# Reshaping a minibinder against a bacterial response regulator

The starting design is an 89-residue minibinder with two helices joined by a long loop. Its target is a response regulator from Alphaproteobacteria, possibly a single domain of the protein. Every structure and binding effect described here comes from computation, so each is a plausible estimate rather than a measurement.

Target sequence: MQKKILIVEDNALNLRLFNDLLAAEGYDTVTSNGEGDIAGLARTTRPDLIVMDMRLAQNDGLETTRRIKRDETTRAIPVIAITGCAMAGDEERIMATGCADYLTKPVTLQGFLSSVRRHMH

Starting binder sequence: RRRRRRRERERELERELKEARDFALAATSWLYEAQEDFRAGDDDDDDDDDDPPPPTPASLRVILRLAREALESFLAALKRFRRERERER

Computed backbone of the complex, before any changes:
């Protein structure tokens, strides 16, 4: 059975970049533009990994990750955080939500693929 | 009201142009990175088990397609932005 990745990104072009690469790597992908109930989407789609852009226009990626990690049905799903900010306090705040990894923009090809492969189970 | 709508349109076009540029930069940097991985992969003596595997041929094809689409998106955004600026002049 193909592994499933939920990709949460409100920038349509970045979403395309992540989605098309991961699909080409053989993953089944589900996309979200960050609107609505993202934690609920994780519950219904049951992905094997979540790629979460921490800066979403309509929602807070940190709070969304906290909701995912509080819920028994989704807390085991690894979350890779993607952020445009690399300030000293940001990594600590992001990792404190329970993320498995943290990537800064611009996201490199091998950094992205390696993180996904490392945390996929 | 008309001037306000035009400024809102202009800000939207500027945002679209920036996003298209960032996409083009990302896709072309991935293409460049993939090219360097291909060159390094020809040297079997330097391979290490800890090194990440190179992108698959399917991924290389997608990166090429993404780079082409990023260029097209950027040119389209630039054309729209230029037309809006020309209407103000």
């Amino acid at each position: 059975m193909q592994k499933k990745i939920l990709i949460v990104e409100d920038n349509a072009l970045n979403l395309r970049l992540f989605n098309d690469l991961l699909a080409a790597e053989g993953y089944d992908t589900v996309t979200s533009n960050g609107e609505g109930d993202i934690a609920g989407l994780a519950r219904t789609t049951r992905p094997d990994l979540i790629v979460m852009d921490m800066r979403l226009a309509q929602n807070d990626g940190l709070e969304t990750t906290r909701r995912i990690k509080r819920d028994e049905t989704t807390r085991a799903i690894p979350v890779i955080a993607i952020t445009g900010c690399a300030m000293a306090g940001d990594e600590e705040r992001i990792m404190a939500t329970g993320c498995a990894d943290y990537l800064t923009k611009p996201v490199t090809l091998q950094g992205f693929l390696s993180s996904v492969r490392r945390h996929m189970h | 009201r008309r001037r306000r709508r035009r400024r809102e349109r202009e800000r939207e076009l500027e945002r679209e142009l920036k996003e298209a540029r960032d996409f083009a930069l990302a896709a072309t940097s991935w293409l460049y990175e993939a090219q360097e991985d291909f060159r390094a992969g020809d040297d079997d003596d330097d391979d290490d088990d800890d090194d990440p595997p190179p992108p698959t041929p399917a991924s290389l094809r997608v990166i090429l397609r993404l780079a082409r689409e990023a260029l097209e998106s950027f040119l389209a955004a630039l054309k729209r932005f230029r037309r809006e600026r020309e209407r103000e002049r």

From the binder's first helix, F23 lies against target L13 and L17, while W30 sits among target L17, F18, L21, T108 and L109 and hydrogen-bonds to the backbone of V107. Binder E33 hydrogen-bonds to the backbone of target L109 and Q110, and binder D37 to Q110. In the binder's loop, P52 and P53 rest on target Q110 and R117, respectively.

The second helix adds nonpolar contacts through V62, I63 and L66. Around them, binder S59 hydrogen-bonds to target E25, and binder R65 and E69 form salt bridges with target D20 and R16, respectively.

All mutations are in the binder. Each trial is built on, and compared with, the best design so far, called the parent sequence.

## Trial 1: L66H

L66H is predicted to underperform the parent sequence. Binder L66, in the second helix, lies against target L17, and with histidine there the complex has no reliable modelled arrangement. Trading leucine for a more polar ring may cost nonpolar contact in this setting, but there are no new contacts to check that against. The mutation is dropped.

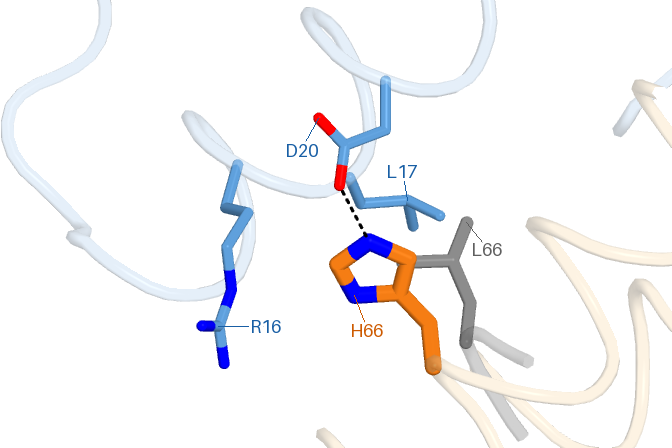
L66H beside target R16, L17 and D20, with the old side chain in gray, the new one in orange and target residues in blue. Throughout, dashed lines are the polar contacts of just the one model drawn; the text counts only contacts that most of the models share.

## Trial 2: A34D+P55N

Predicted binding by the A34D+P55N variant trails far behind that of the parent sequence. Binder A34, in the first helix, only grazes target L109, and loop residue P55 brushes target E25, L109 and Q110. The variant cannot be placed with confidence. A carboxylate next to a leucine could be costly, as could loosening the loop by removing a proline, and the two effects cannot be separated. Neither mutation is kept.

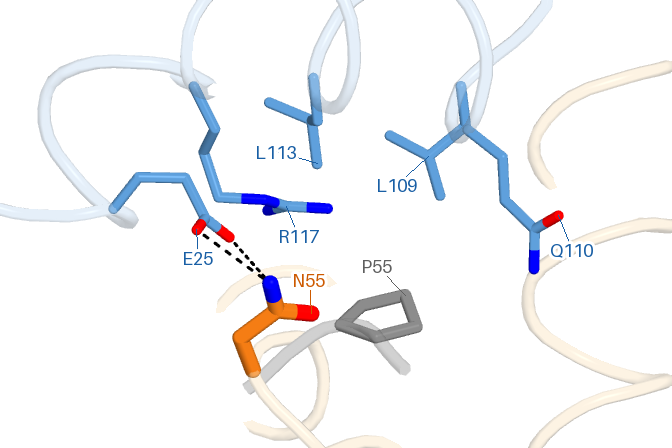
P55N with target E25, L109, Q110, L113 and R117.

## Trial 3: F23Y

Under F23Y, the interface is expected to become neither stronger nor weaker. Tyrosine lies against target L13 and L17 just as phenylalanine does, and farther along the first helix, binder E33 picks up contact with target T108. The ring seems to do the same job with or without a hydroxyl here. The parent sequence stays as it is.

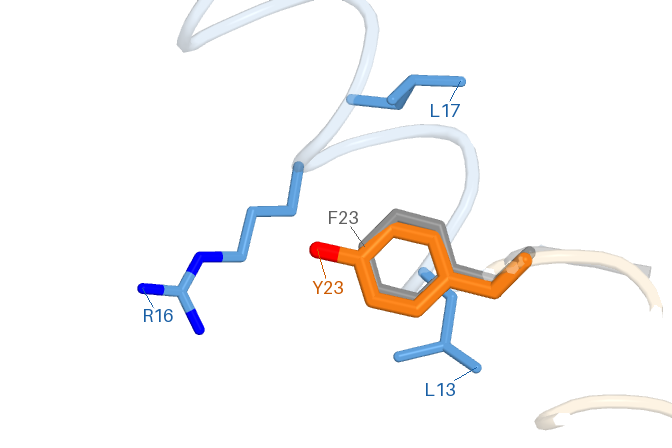
F23Y with target L13, R16 and L17.

## Trial 4: D37E+L66F

D37E+L66F appears detrimental to predicted binding. In the parent sequence, binder D37 hydrogen-bonds to target Q110 and binder L66 touches target L17. Both replacements keep the general chemistry but add size, which might disturb the fit at either site. No dependable pose emerges to show which matters, and both are discarded.

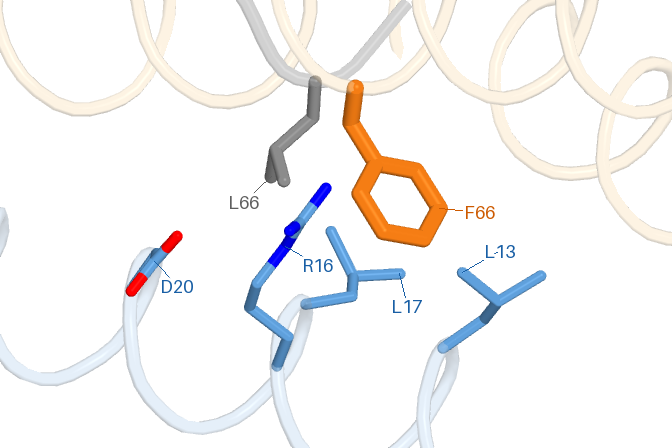
L66F with target L13, R16, L17 and D20.

## Trial 5: F23L+S59A

Compared with the parent sequence, F23L+S59A is computed to do worse. Leucine removes the aromatic ring that covers target L13 and L17, and alanine removes the hydroxyl with which binder S59 bonds to target E25. Either loss is a plausible cause, but the variant's position on the target is too uncertain to decide between them. The pair is set aside.

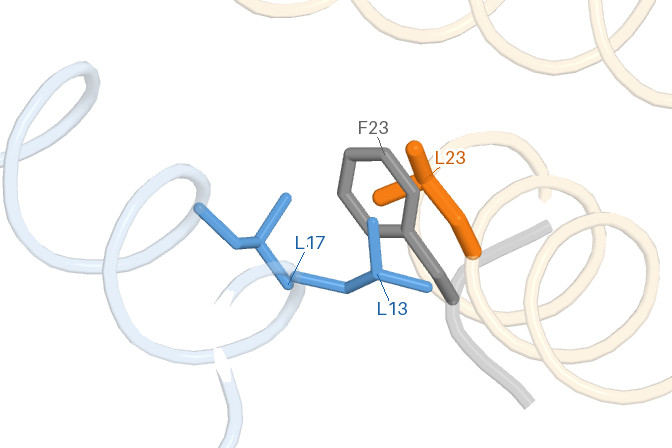
F23L with target L13 and L17.

## Trial 6: A26I+I63L

Modelled binding by the A26I+I63L variant surpasses that of the parent sequence. Binder A26, in the first helix, skims target L17, and isoleucine makes similarly light contact with L17 and N14. In the second helix, L63 lies against target L21 and L109, as I63 did.

The clearer changes are elsewhere. Binder W30 now also presses against target V107 and F112, and the backbone of binder T56 hydrogen-bonds to target E25. The reshaped nonpolar surface may let the binder settle more snugly, though neither mutation can be credited alone. Both are carried forward in the new parent sequence.

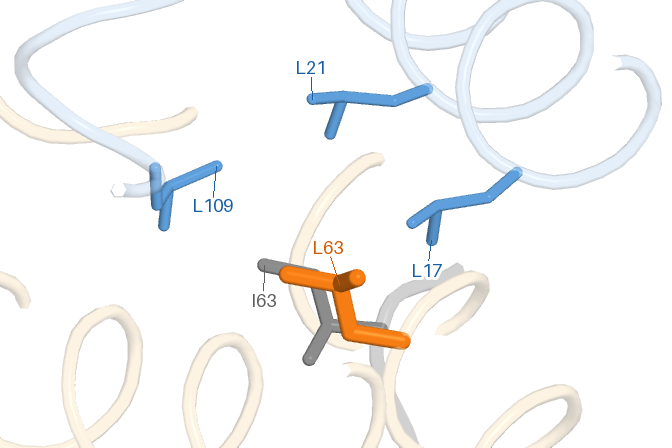
I63L with target L17, L21 and L109.

## Trial 7: F23Y

Under F23Y, now on the A26I+I63L background, the modelled interface becomes weaker. Both the old and the new ring lie against target L13 and L17, so the contacts do not explain why a mutation that was neutral in trial 3 is unfavorable here. F23 stays.

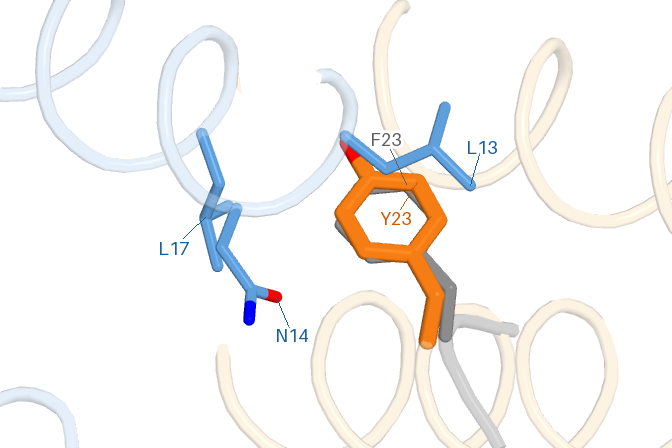
F23Y with target L13, N14 and L17.

## Trial 8: T56Y+R65W

T56Y+R65W looks harmful to computed binding. Binder T56, in the loop, loses its backbone hydrogen bond to target E25. Binder R65 gives up its salt bridge with target D20, though the change also removes a positive charge close to target R16. Neither aromatic replacement finds a lasting contact. The likely reading is that polar interactions are surrendered with nothing in return, and both mutations are dropped.

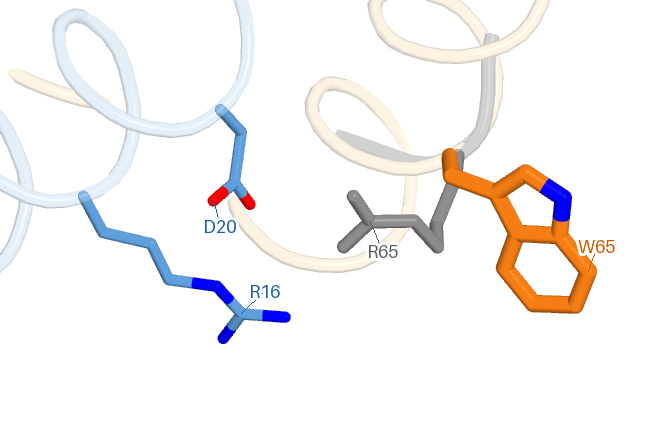
R65W with target R16 and D20.

## Trial 9: F23Y+D37L

F23Y+D37L is predicted to roughly match the parent sequence. Y23 again lies against target L13 and L17, while binder L37 rests on target Q110 in place of the aspartate's hydrogen bond. This suggests that the hydrogen bond is replaceable, although the two mutations could be offsetting each other. Neither is adopted.

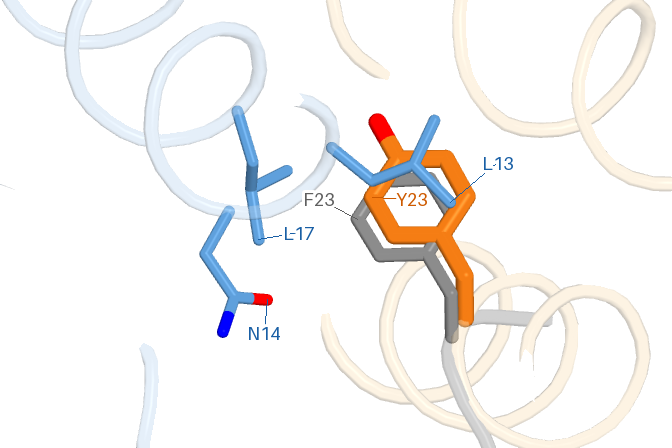
F23Y with target L13, N14 and L17.

## Trial 10: P54E

Expected binding by the P54E variant falls short of that of the parent sequence. Loop residue P54 lightly touches target Q110 and R117. Glutamate might seem a natural partner for that arginine, yet it holds no stable contact with the target, although neighboring binder P53 gains one with target S114. The proline may help by restraining the loop, and another acid may be unwelcome just after the binder's long run of aspartates. P54 is retained.

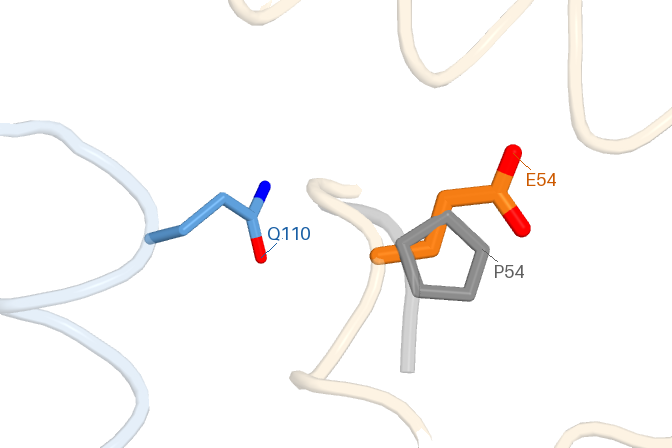
P54E with target Q110.

## Trial 11: F23M

Under F23M, the interface is predicted to weaken. Methionine keeps the contact with target L13 but exchanges L17 for the polar N14. A flexible chain probably covers this part of the target helix less well than a flat ring, which would also fit the result with leucine in trial 5. The parent sequence is unchanged.

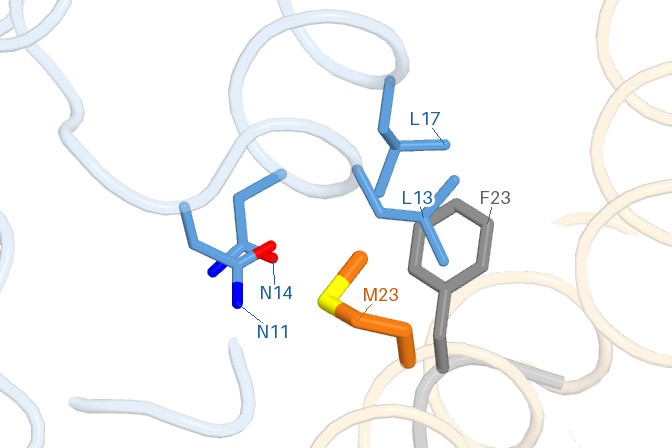
F23M with target N11, L13, N14 and L17.

## Trial 12: E33D+L66E

E33D+L66E appears severely detrimental to modelled binding. In the parent sequence, binder E33 lies along target T108 and L109 and hydrogen-bonds to the backbone of L109 and Q110, while binder L66 touches target R16 and L17.

The variant yields no trustworthy pose, so any explanation is inference. Aspartate is one methylene shorter than glutamate and may not reach the target backbone. Glutamate at 66 would put a negative charge beside target L17 and near D20, despite having R16 close by. Both mutations are discarded.

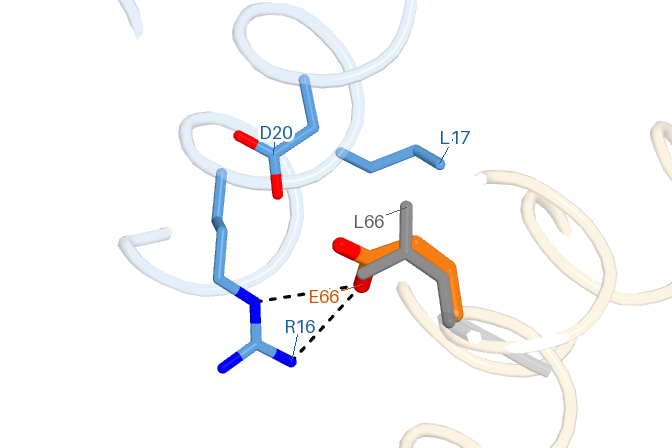
L66E with target R16, L17 and D20.

## Trial 13: P53V+L66H

P53V+L66H is computed to outperform the parent sequence. In the loop, V53 still rests on target R117, but the backbone hydrogen bond at this position moves from R117 to Q110. H66 keeps the leucine's contacts with target R16 and L17 and also touches and hydrogen-bonds to D20. Histidine plausibly suits this border between nonpolar and charged surface, since it offers both a flat face and polar nitrogens.

Elsewhere, binder V62 trades target A24 for L21, binder T56 loses its bond to target E25, and binder K18 comes near the like-charged target R55. L66H alone was unfavorable in trial 1, so the gain may depend on V53, on the earlier A26I+I63L, or on both. The two mutations enter the parent sequence.

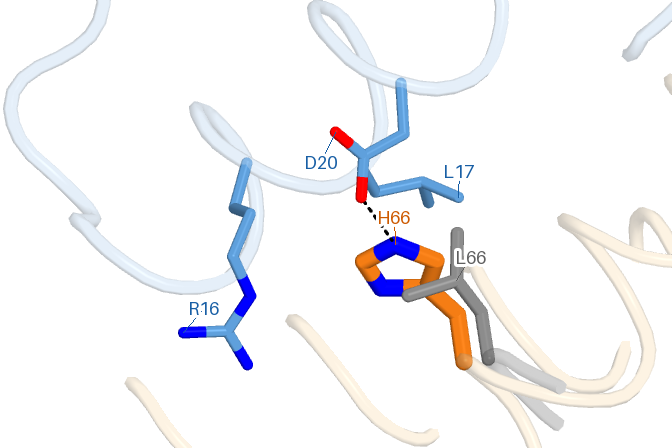
L66H with target R16, L17 and D20.

## Trial 14: D22Q+E69P

Predicted binding by the D22Q+E69P variant lags far behind that of the parent sequence. Binder D22, in the first helix, only brushes target N11 and N14, and glutamine makes no persistent contact. P69 loses the glutamate's salt bridge with target R16. Binder E19 also loses its contact and backbone hydrogen bond with target N11, and binder K18 moves away from target R55.

A proline within the second helix is the more obvious suspect, because it cannot donate the backbone hydrogen bond that a helix needs, but it is not tested alone. Neither mutation is kept.

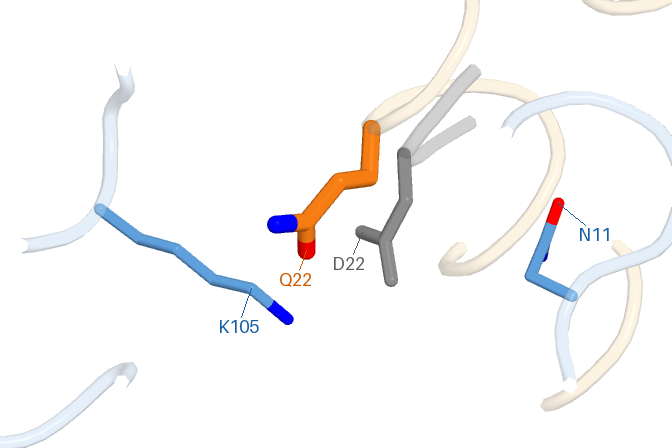
D22Q with target N11 and K105.

## Trial 15: F23Y

Under F23Y, with V53 and H66 now present, the computed interface becomes stronger. Phenylalanine lies against target L13 and L17, whereas tyrosine keeps only L13 and shows no new hydrogen bond, so the contacts offer no reason for the gain. Given its neutral and unfavorable results on earlier parents, the benefit seems to depend on the surrounding sequence. Y23 is carried forward.

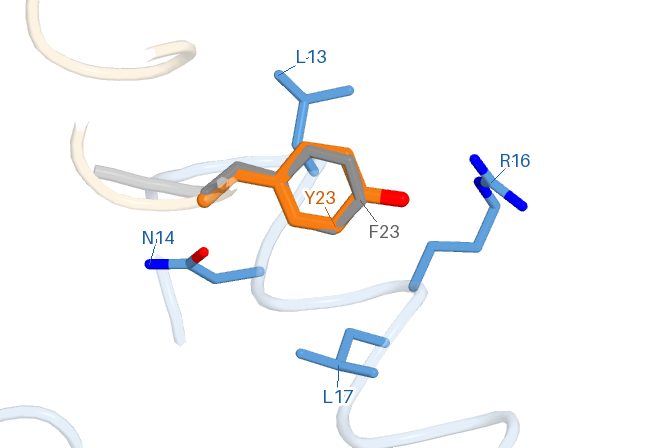
F23Y with target L13, N14, R16 and L17.

## Trial 16: W30M

W30M appears unfavorable for predicted binding. Binder W30 spans target L17, F18, L21, T108, L109 and F112 and hydrogen-bonds to the backbone of V107. Methionine touches L21, V107, T108 and L109, but loses L17, F18, F112 and the hydrogen bond. The pocket seems to call for both the breadth of the indole ring and its NH donor, so W30 stays.

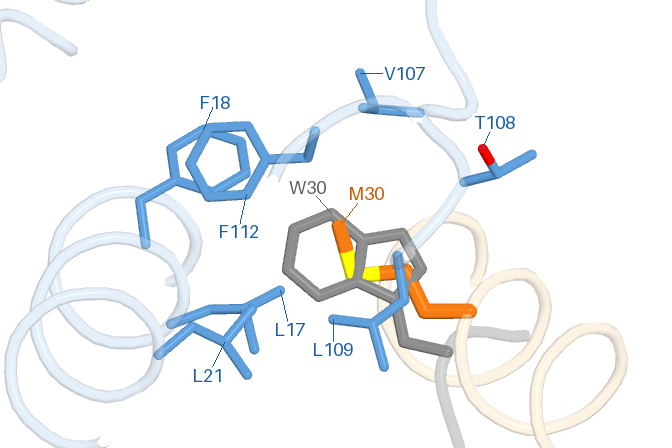
W30M with target L17, F18, L21, V107, T108, L109 and F112.

## The best design and what the target asks for

The best design comes from trial 15 and carries F23Y+A26I+P53V+I63L+L66H. It is predicted to bind far better than the starting design, and its interface is modelled with confidence.

Final binder sequence: RRRRRRRERERELERELKEARDYALIATSWLYEAQEDFRAGDDDDDDDDDDPVPPTPASLRVLLRHAREALESFLAALKRFRRERERER

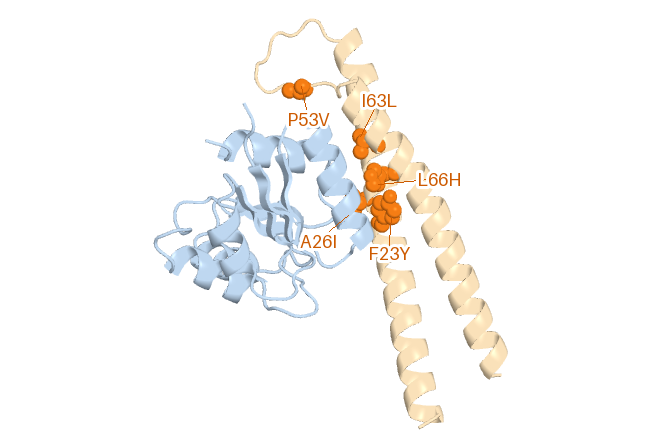
The whole final complex, with the target in pale blue, the binder in pale orange and the side chains that differ from the start as orange spheres.

The predictions favor a nonpolar center, with tryptophan at binder position 30 filling the pocket around target L17, F18, L21, L109 and F112 and bonding to the V107 backbone. Aliphatic side chains flank it: in the final model, I26 lies against target L17 and F18, V62 against D20 and L21, and L63 against L109. Position 23 favors an aromatic ring over target L13, with the choice of tyrosine or phenylalanine depending on context.

Around that center, the favored designs match the target's polar groups. Binder E33 reaches the backbone of target L109 and Q110, S59 bonds to target E25, and R65 and E69 pair with target D20 and R16. Histidine at 66, bonding to target D20, and valine at 53, whose backbone bonds to target Q110, are favored together on the A26I+I63L background.

The predictions argue against methionine at 23 or 30 and glutamate at 54. More tentatively, since these mutations were only tried in pairs, they discourage acids beside the target's leucines at binder positions 34 and 66, a shorter side chain at 33, tryptophan in place of R65, and proline within the second helix.